Target, a DUF1499 domain-containing protein from Gammaproteobacteria: MTWPLLRACLIVLLSCAATKTMADERLKPCPESPNCVSSLASGDEHRIAPMSYGGDRATARLRLLAVLSQFENTEIIEDTERYLRVTVTSAVLRFIDDVTFFFDDEKALIQMRSASRSGYYDFGANRRRLEGIRQLYEQQ

Starting binder, a 114-residue nanobody (VHH): QVQLQESGGGLVQAGGSLRLSCAASGSTQNAIAMGWYRQAPGKQREFVAISIRRNILSAGSVKGRFTISRDNAKNTVYLQMNSLEPEDTAVYYCNVYINGKEYWGQGTQVTVSA

Structure prediction before any mutation:
């Protein structure tokens, strides 16, 4: 009978999807609000290009840390083998934006996401931040 | 060839202070970056502070209590830890970038008792 085989295939597919979702948890999709950009987003309103790197990951991480160190009100909240996460706090209103970088060695890309913790409109702040970071990163 | 010598750890009561140091030897080149990470039992290694060229980044959890500084002539980085809390108990690791390569110290224990 083909019915049991169909169910087994679905279970296998679900297992694969769950595994991939768990691996991407720090770079979760953007919500509908416009205050989020991500290099993994499909929609134009959220999409931003990733950064690329040559050399090894340790060199790329140091280069990115050097760029981030030029921004005031930036605090590192995670610095692990593949992930670098920071918060950026606005000076006046004390809003907090989360900025995540993932070093994807297979593609030699730094995937990135910048999103506000609260509010709805960011007036382009998250996109301008990542584009500014890219510009400084690529100049080095 | 590059060797890292960490010192300054130990046991201290809550509210106390310690100063960690890490000297890099075996290279004629100055470090581009020198910093500190820590690992408490059962937790992942976490960032504490780093000095990169002329700039500093710190973890929010230690900001205002810990101060990183560096002596380029001695290729040495320091971590002044004030107002220590039991939650600061960890092995502290020096992390140094010289000539495009990353080096890690063996770690020094800091224990803060209540």
């Amino acid at each position: 009978m083909t019915w049991p085989l169909l169910r087994a295939c679905l279970i296998v597919l679900l297992s694969c999807a769950a595994t991939k979702t768990m691996a991407d948890e720090r770079l979760k999709p953007c919500p509908e609000s416009p205050n989020c950009v991500s290099s993994l987003a499909s929609g134009d309103e959220h999409r931003i290009a990733p950064m690329s790197y040559g050399g090894d990951r340790a060199t790329a991480r140091l280069r990115l840390l050097a760029v981030l160190s030029q921004f005031e009100n930036t605090e590192i909240i995670e610095d692990t083998e593949r992930y670098l996460r920071v918060t950026v706090t606005s000076a006046v209103l004390r809003f907090i934006d989360d900025v995540t970088f993932f070093f994807d060695d297979e593609k030699a890309l730094i995937q990135m996401r910048s999103a506000s913790r609260s509010g709805y409109y960011d007036f382009g702040a998250n996109r301008r931040r990542l584009e500014g970071i890219r510009q400084l990163y690529e100049q080095q | 060839q590059v060797q890292l010598q960490e010192s300054g750890g130990g046991l201290v009561q809550a509210g106390g202070s310690l100063r960690l140091s890490c000297a890099a030897s075996g290279s004629t080149q100055n470090a581009i970056a020198m910093g500190w990470y820590r690992q408490a039992p059962g937790k992942q290694r976490e960032f504490v502070a780093i000095s990169i060229r002329r700039n500093i980044l710190s973890a929010g959890s230690v900001k205002g209590r810990f101060t990183i500084s560096r002596d380029n002539a001695k290729n040495t980085v320091y971590l002044q830890m004030n107002s220590l809390e039991p939650e600061d108990t960890a092995v502290y690791y020096c992390n140094v970038y010289i000539n495009g390569k990353e080096y890690w110290g063996q770690g020094t224990q800091v224990t803060v008792s209540a």

The site comprised a helical stretch of the target from Ala58 to Gln70, the strand from Thr74 to Asp79, and the loop residues Asn73 and Gln140. Residues are numbered sequentially along each chain, not by an antibody scheme. Nothing was measured: all structures and effects on binding were computed.

In the starting binder, CDR2 residues Ile52, Asn55 and Leu57 lay against the target helix, and CDR3 residue Tyr97 met target Arg61 and Leu62. From the framework, Tyr37 hydrogen-bonded to target Arg61 and Asp79, Phe47 rested on Ile76 and Asp79, and Lys63 formed a salt bridge with Glu75. Each step was compared with the reference, the best design up to that point.

## Step 1: binder Thr28

With aspartate in place of Thr28, the binder was predicted to roughly match the reference. Neither side chain made steady target contact from this CDR1 position, so the added charge probably had nothing to engage. Binder Ile52 picked up target Leu62, but the mutation was not kept.

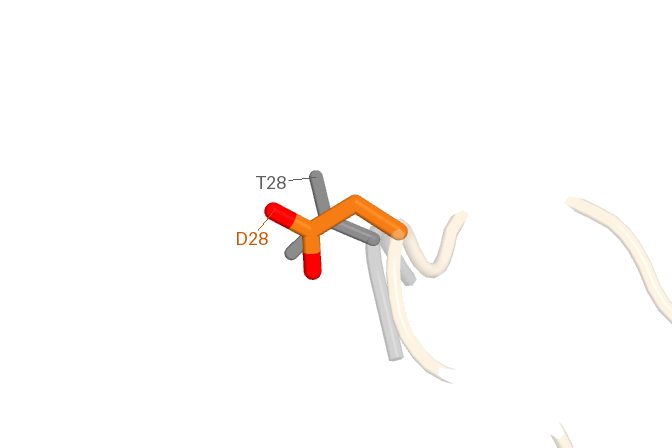
Aspartate in place of Thr28, with no target residue near enough to draw; close-ups show old side chains gray, new ones orange and target residues blue. Each close-up shows one of several predicted models, with close polar atoms joined by dashes; a bond that most other predictions lack is treated as absent in the text.

## Step 2: binder Tyr97

Leucine in place of Tyr97 greatly weakened predicted binding. The tyrosine had hydrogen-bonded to target Arg61 and packed against Leu62, whereas the variant could not be placed reliably. Leucine has neither ring nor hydroxyl, and either loss might have mattered.

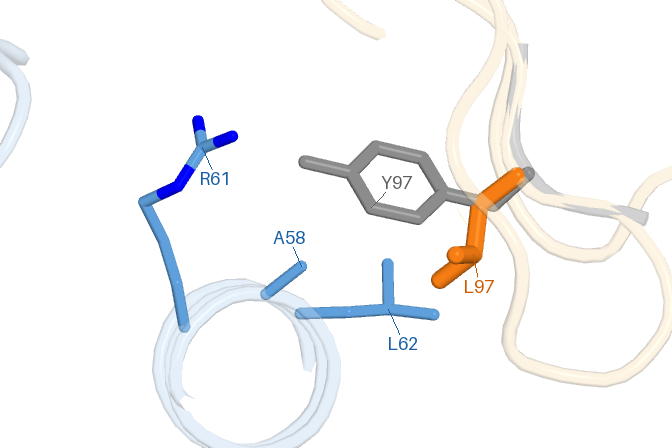
Leucine in place of Tyr97, laid onto the earlier pose, with target Ala58, Arg61 and Leu62.

## Step 3: binder Tyr97

Valine in place of Tyr97 also came out far worse than the reference in the prediction, with no dependable binding mode. Shorter still than leucine, valine presumably could not fill the space beside target Leu62, and it offered Arg61 no polar group.

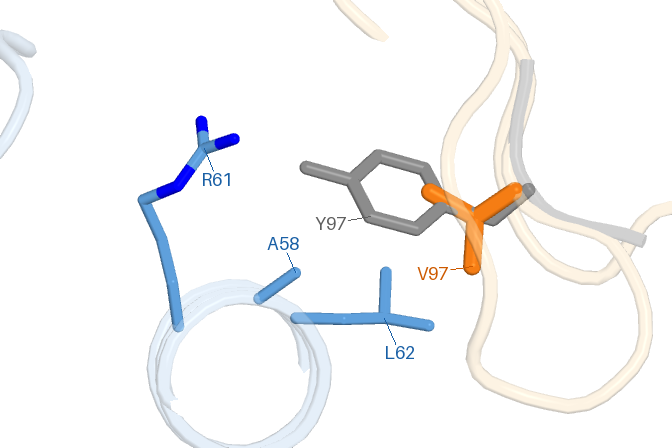
Valine in place of Tyr97, laid onto the earlier pose, with target Ala58, Arg61 and Leu62.

## Step 4: binder Asn55

Predicted binding was severely impaired by tyrosine in place of Asn55. The asparagine had sat against target Ser69, while the variant's position on the target was uncertain. A bulky ring may not have fitted so close to the helix.

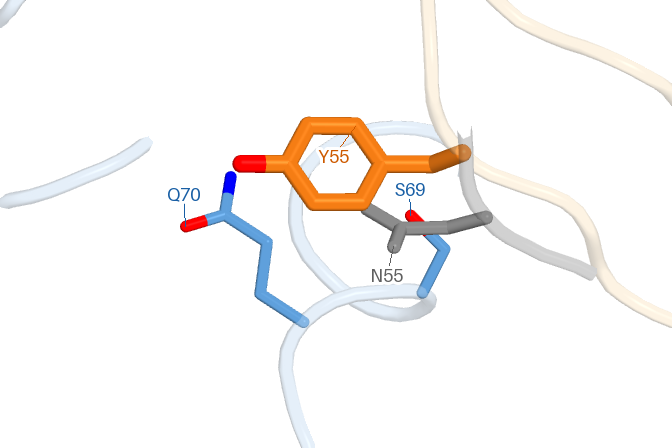
Tyrosine in place of Asn55, with target Ser69 and Gln70.

## Step 5: binder Ile56 and Ser58

Relative to the reference, lysine in place of Ile56 and tyrosine in place of Ser58 made the predicted interaction stronger. Position 56 had no steady target contact before or after. Ser58 had only grazed target Glu75 and Ile76, whereas Tyr58 formed a backbone-to-backbone hydrogen bond with Ile76, and binder Ile52 gained contact with target Leu62. CDR2 may have settled more snugly against the strand, though neither mutation could be credited alone. Both were carried into the new reference.

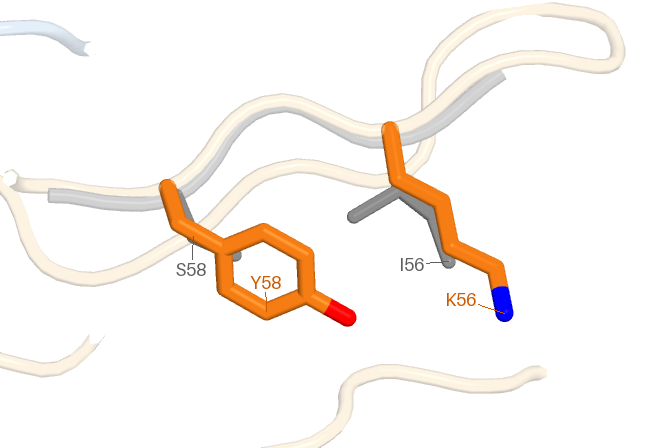
Lysine in place of Ile56 and tyrosine in place of Ser58, with no target residue near enough to draw.

## Step 6: binder Tyr97

Leucine in place of Tyr97, on the new reference, gave a likely much poorer binder with no well-defined pose. Here Tyr97 had packed against target Leu62 without the Arg61 hydrogen bond, suggesting that its value went beyond that bond.

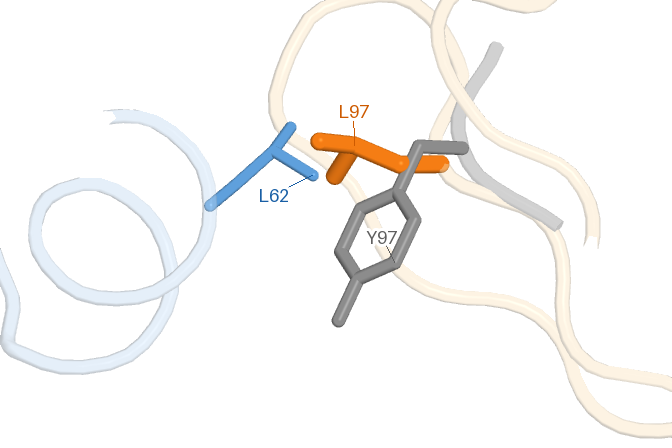
Leucine in place of Tyr97, laid onto the earlier pose, with target Leu62.

## Step 7: binder Ala59

With asparagine in place of Ala59, modelled binding appeared about equal to that of the reference. Alanine had brushed target Ile76, and asparagine touched Ile76 and Ile77 just as lightly. This CDR2 position seemed peripheral, and alanine was retained.

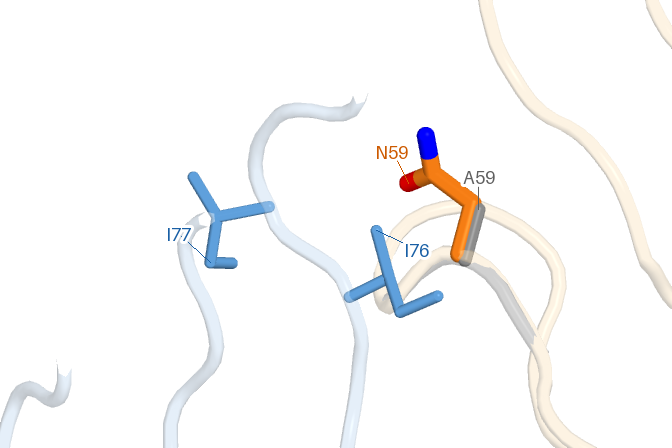
Asparagine in place of Ala59, with target Ile76 and Ile77.

## Step 8: binder Tyr58

Asparagine in place of Tyr58 sharply weakened computed binding. The backbone hydrogen bond with target Ile76 survived, so the contacts did not explain the loss. The side chain appeared to matter too, perhaps because the ring supported the local conformation of the binder.

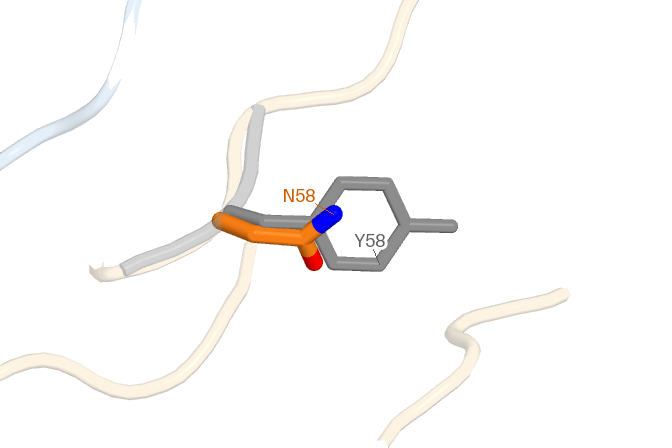
Asparagine in place of Tyr58, with no target residue near enough to draw.

## Step 9: binder Ile52 and Asn55

Serine in place of Ile52, with lysine in place of Asn55, was predicted to be far worse than the reference. Ile52 had covered target Leu62, Leu65 and Ala66, and Asn55 had met Ser69; the variant found no reliable placement. Serine may have left the nonpolar patch uncovered, or lysine may have crowded the helix; the effects were not separated.

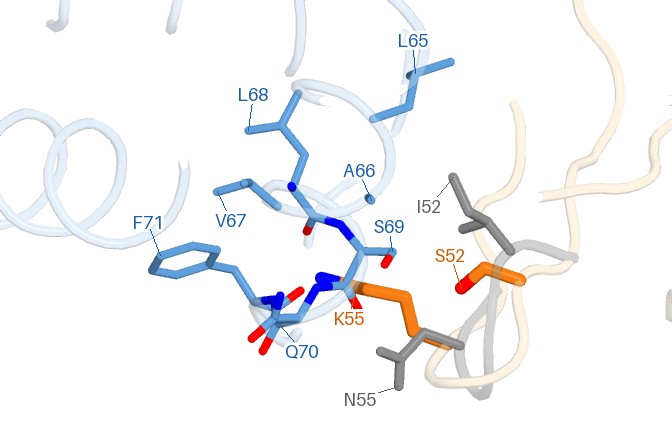
Serine in place of Ile52 and lysine in place of Asn55, laid onto the earlier pose, with target residues Leu65 through Phe71.

## Step 10: binder Leu57

Modelled binding was greatly impaired by valine in place of Leu57. The leucine had bridged helix and strand, touching target Leu68, Ser69, Thr74 and Ile76, and without it the pose became uncertain. Valine is also hydrophobic, but is shorter and branches nearer the backbone, so it probably fitted this groove poorly.

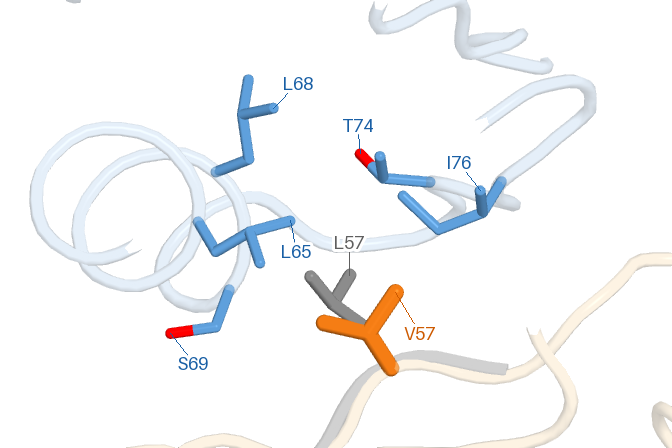
Valine in place of Leu57, laid onto the earlier pose, with target Leu65, Leu68, Ser69, Thr74 and Ile76.

## Step 11: binder Arg53 and Asn55

Relative to the reference, tyrosine in place of Arg53 and serine in place of Asn55 made the predicted interaction weaker. Arg53 had hydrogen-bonded to target Gln140, whereas Tyr53 lay against Ala66. Ser55 kept the contact with target Ser69. The lost hydrogen bond was a plausible cause, although the serine could have contributed.

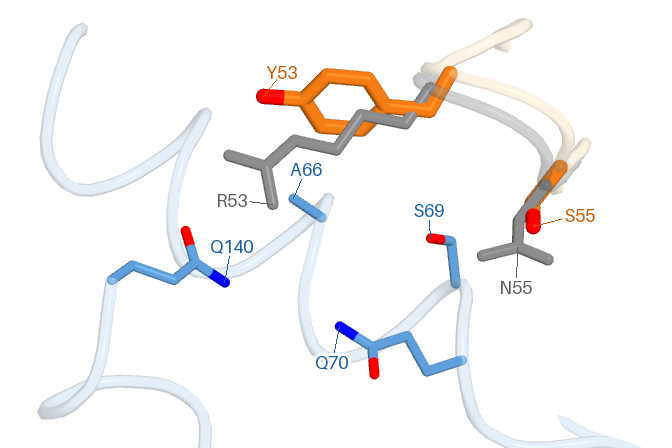
Tyrosine in place of Arg53 and serine in place of Asn55, with target Ala66, Ser69, Gln70 and Gln140.

## Step 12: binder Arg54

Glycine in place of Arg54 gave a likely better binder, which became the reference. Neither residue contacted the target steadily, so the gain had no direct explanation at the interface. Glycine permits backbone angles that other residues disfavor, and may have eased the CDR2 turn between Arg53 and Asn55.

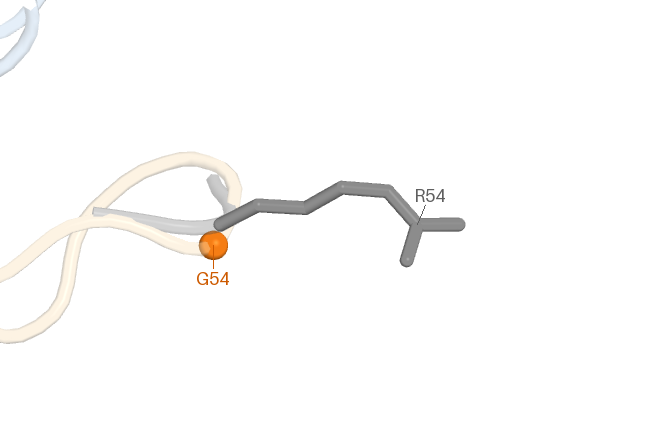
Glycine in place of Arg54, with no target residue near enough to draw.

## Step 13: binder Tyr97

With leucine in place of Tyr97, the Gly54-bearing binder was predicted to fall far short of the reference. This time leucine packed against target Leu62, as tyrosine had. Merely touching that residue seemed insufficient, and the broader tyrosine side chain may have fitted it better.

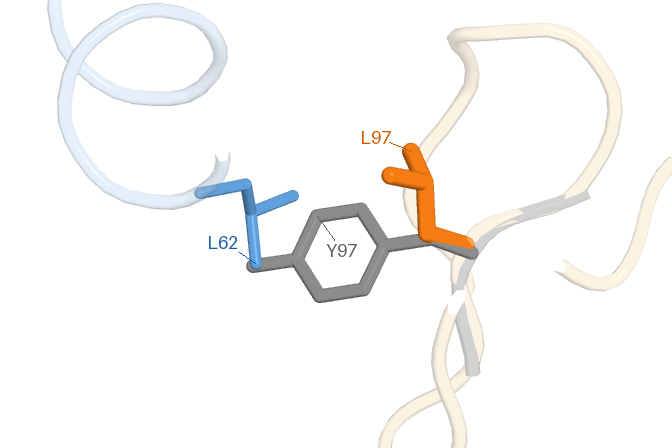
Leucine in place of Tyr97, with target Leu62.

## Step 14: binder Glu102

Asparagine in place of Glu102, in CDR3, greatly weakened predicted binding. Glutamate had only skimmed target Ala58; asparagine skimmed Ala58, Thr59 and Leu62, while binder Ile52 lost its contact with Leu62. Removing the charge or shortening the side chain may have shifted the binder, but such light contacts hardly accounted for so large a loss.

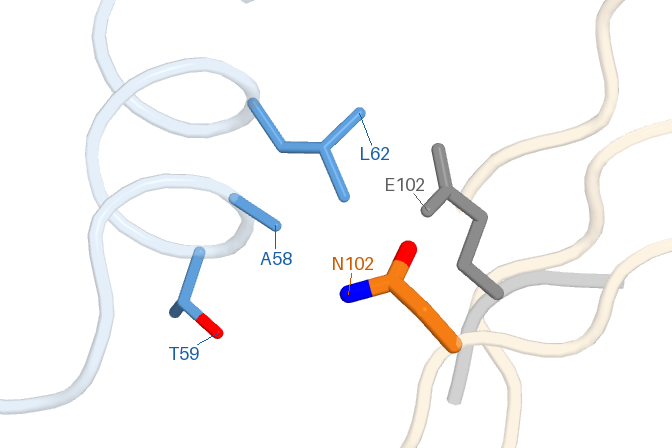
Asparagine in place of Glu102, with target Ala58, Thr59 and Leu62.

## Step 15: binder Leu57 and Tyr97

Tyrosine in place of Leu57, with phenylalanine in place of Tyr97, was computed to be far worse than the reference and yielded no trustworthy pose. Leu57 had nestled among target Leu65, Leu68, Ser69, Thr74 and Ile76, where a ring might have been too large. Phenylalanine retained the ring that had met target Leu62 but lacked the hydroxyl; whether it would be tolerated alone remained unknown.

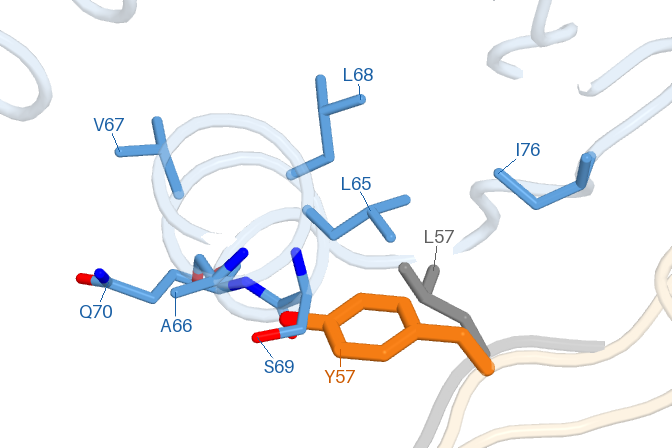
Tyrosine in place of Leu57, laid onto the earlier pose, with target residues Leu65 through Gln70 and Ile76.

## Step 16: binder Tyr97 and Glu102

Predicted binding was severely impaired by leucine in place of Tyr97 together with asparagine in place of Glu102. The original residues had contacted target Leu62 and, faintly, Ala58, whereas the variant could not be positioned with confidence. Each mutation had been costly alone, and neither rescued the other.

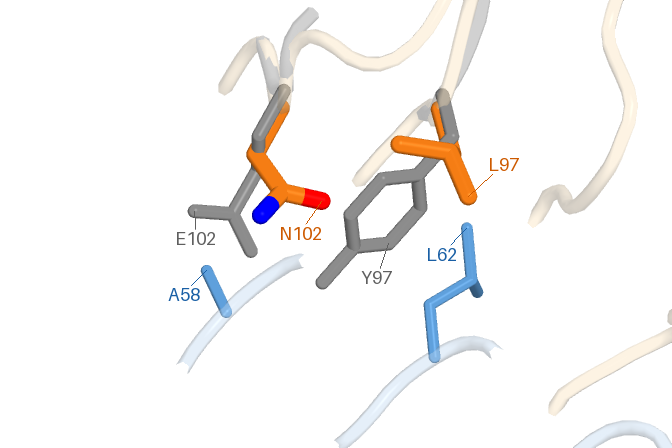
Leucine in place of Tyr97 and asparagine in place of Glu102, laid onto the earlier pose, with target Ala58 and Leu62.

## The resulting design

The best design, from step 12, carried Gly54, Lys56 and Tyr58. It was predicted to bind far better than the starting nanobody, with a confidently modelled interface.

Final sequence: QVQLQESGGGLVQAGGSLRLSCAASGSTQNAIAMGWYRQAPGKQREFVAISIRGNKLYAGSVKGRFTISRDNAKNTVYLQMNSLEPEDTAVYYCNVYINGKEYWGQGTQVTVSA

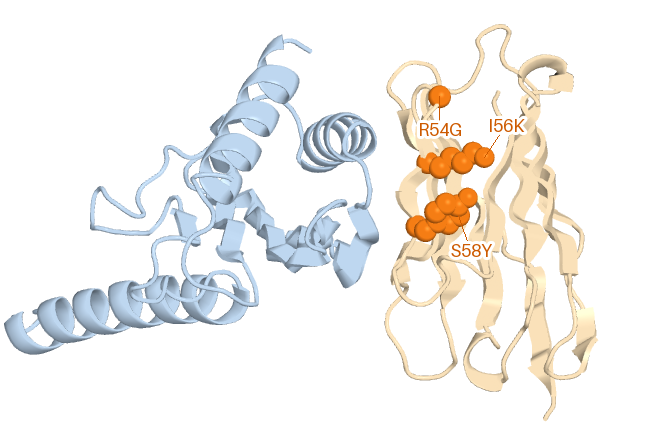
The final complex, with the target pale blue, the binder pale orange and side chains that differ from the start as orange spheres.

The predictions favored close nonpolar coverage of the target helix: binder Ile52 over Leu62, Leu65 and Ala66, Tyr97 against Leu62, and Leu57 in the groove between helix and strand. Polar contacts bordered this core, with binder Arg53 reaching target Gln140 and a compact Asn55 beside Ser69. Along the target strand, the binder backbone at Tyr58 and Gly60 hydrogen-bonded to Ile76. Framework Tyr37, Phe47 and Lys63 engaged target Asp79, Ile76 and Glu75, though they were never varied.

The predictions also favored glycine at binder position 54, tyrosine at 58 and glutamate at 102, although these side chains made little direct contact. They argued against aliphatic replacements for Tyr97, a shorter residue at 57, a bulky ring at 55, and asparagine at 58 or 102.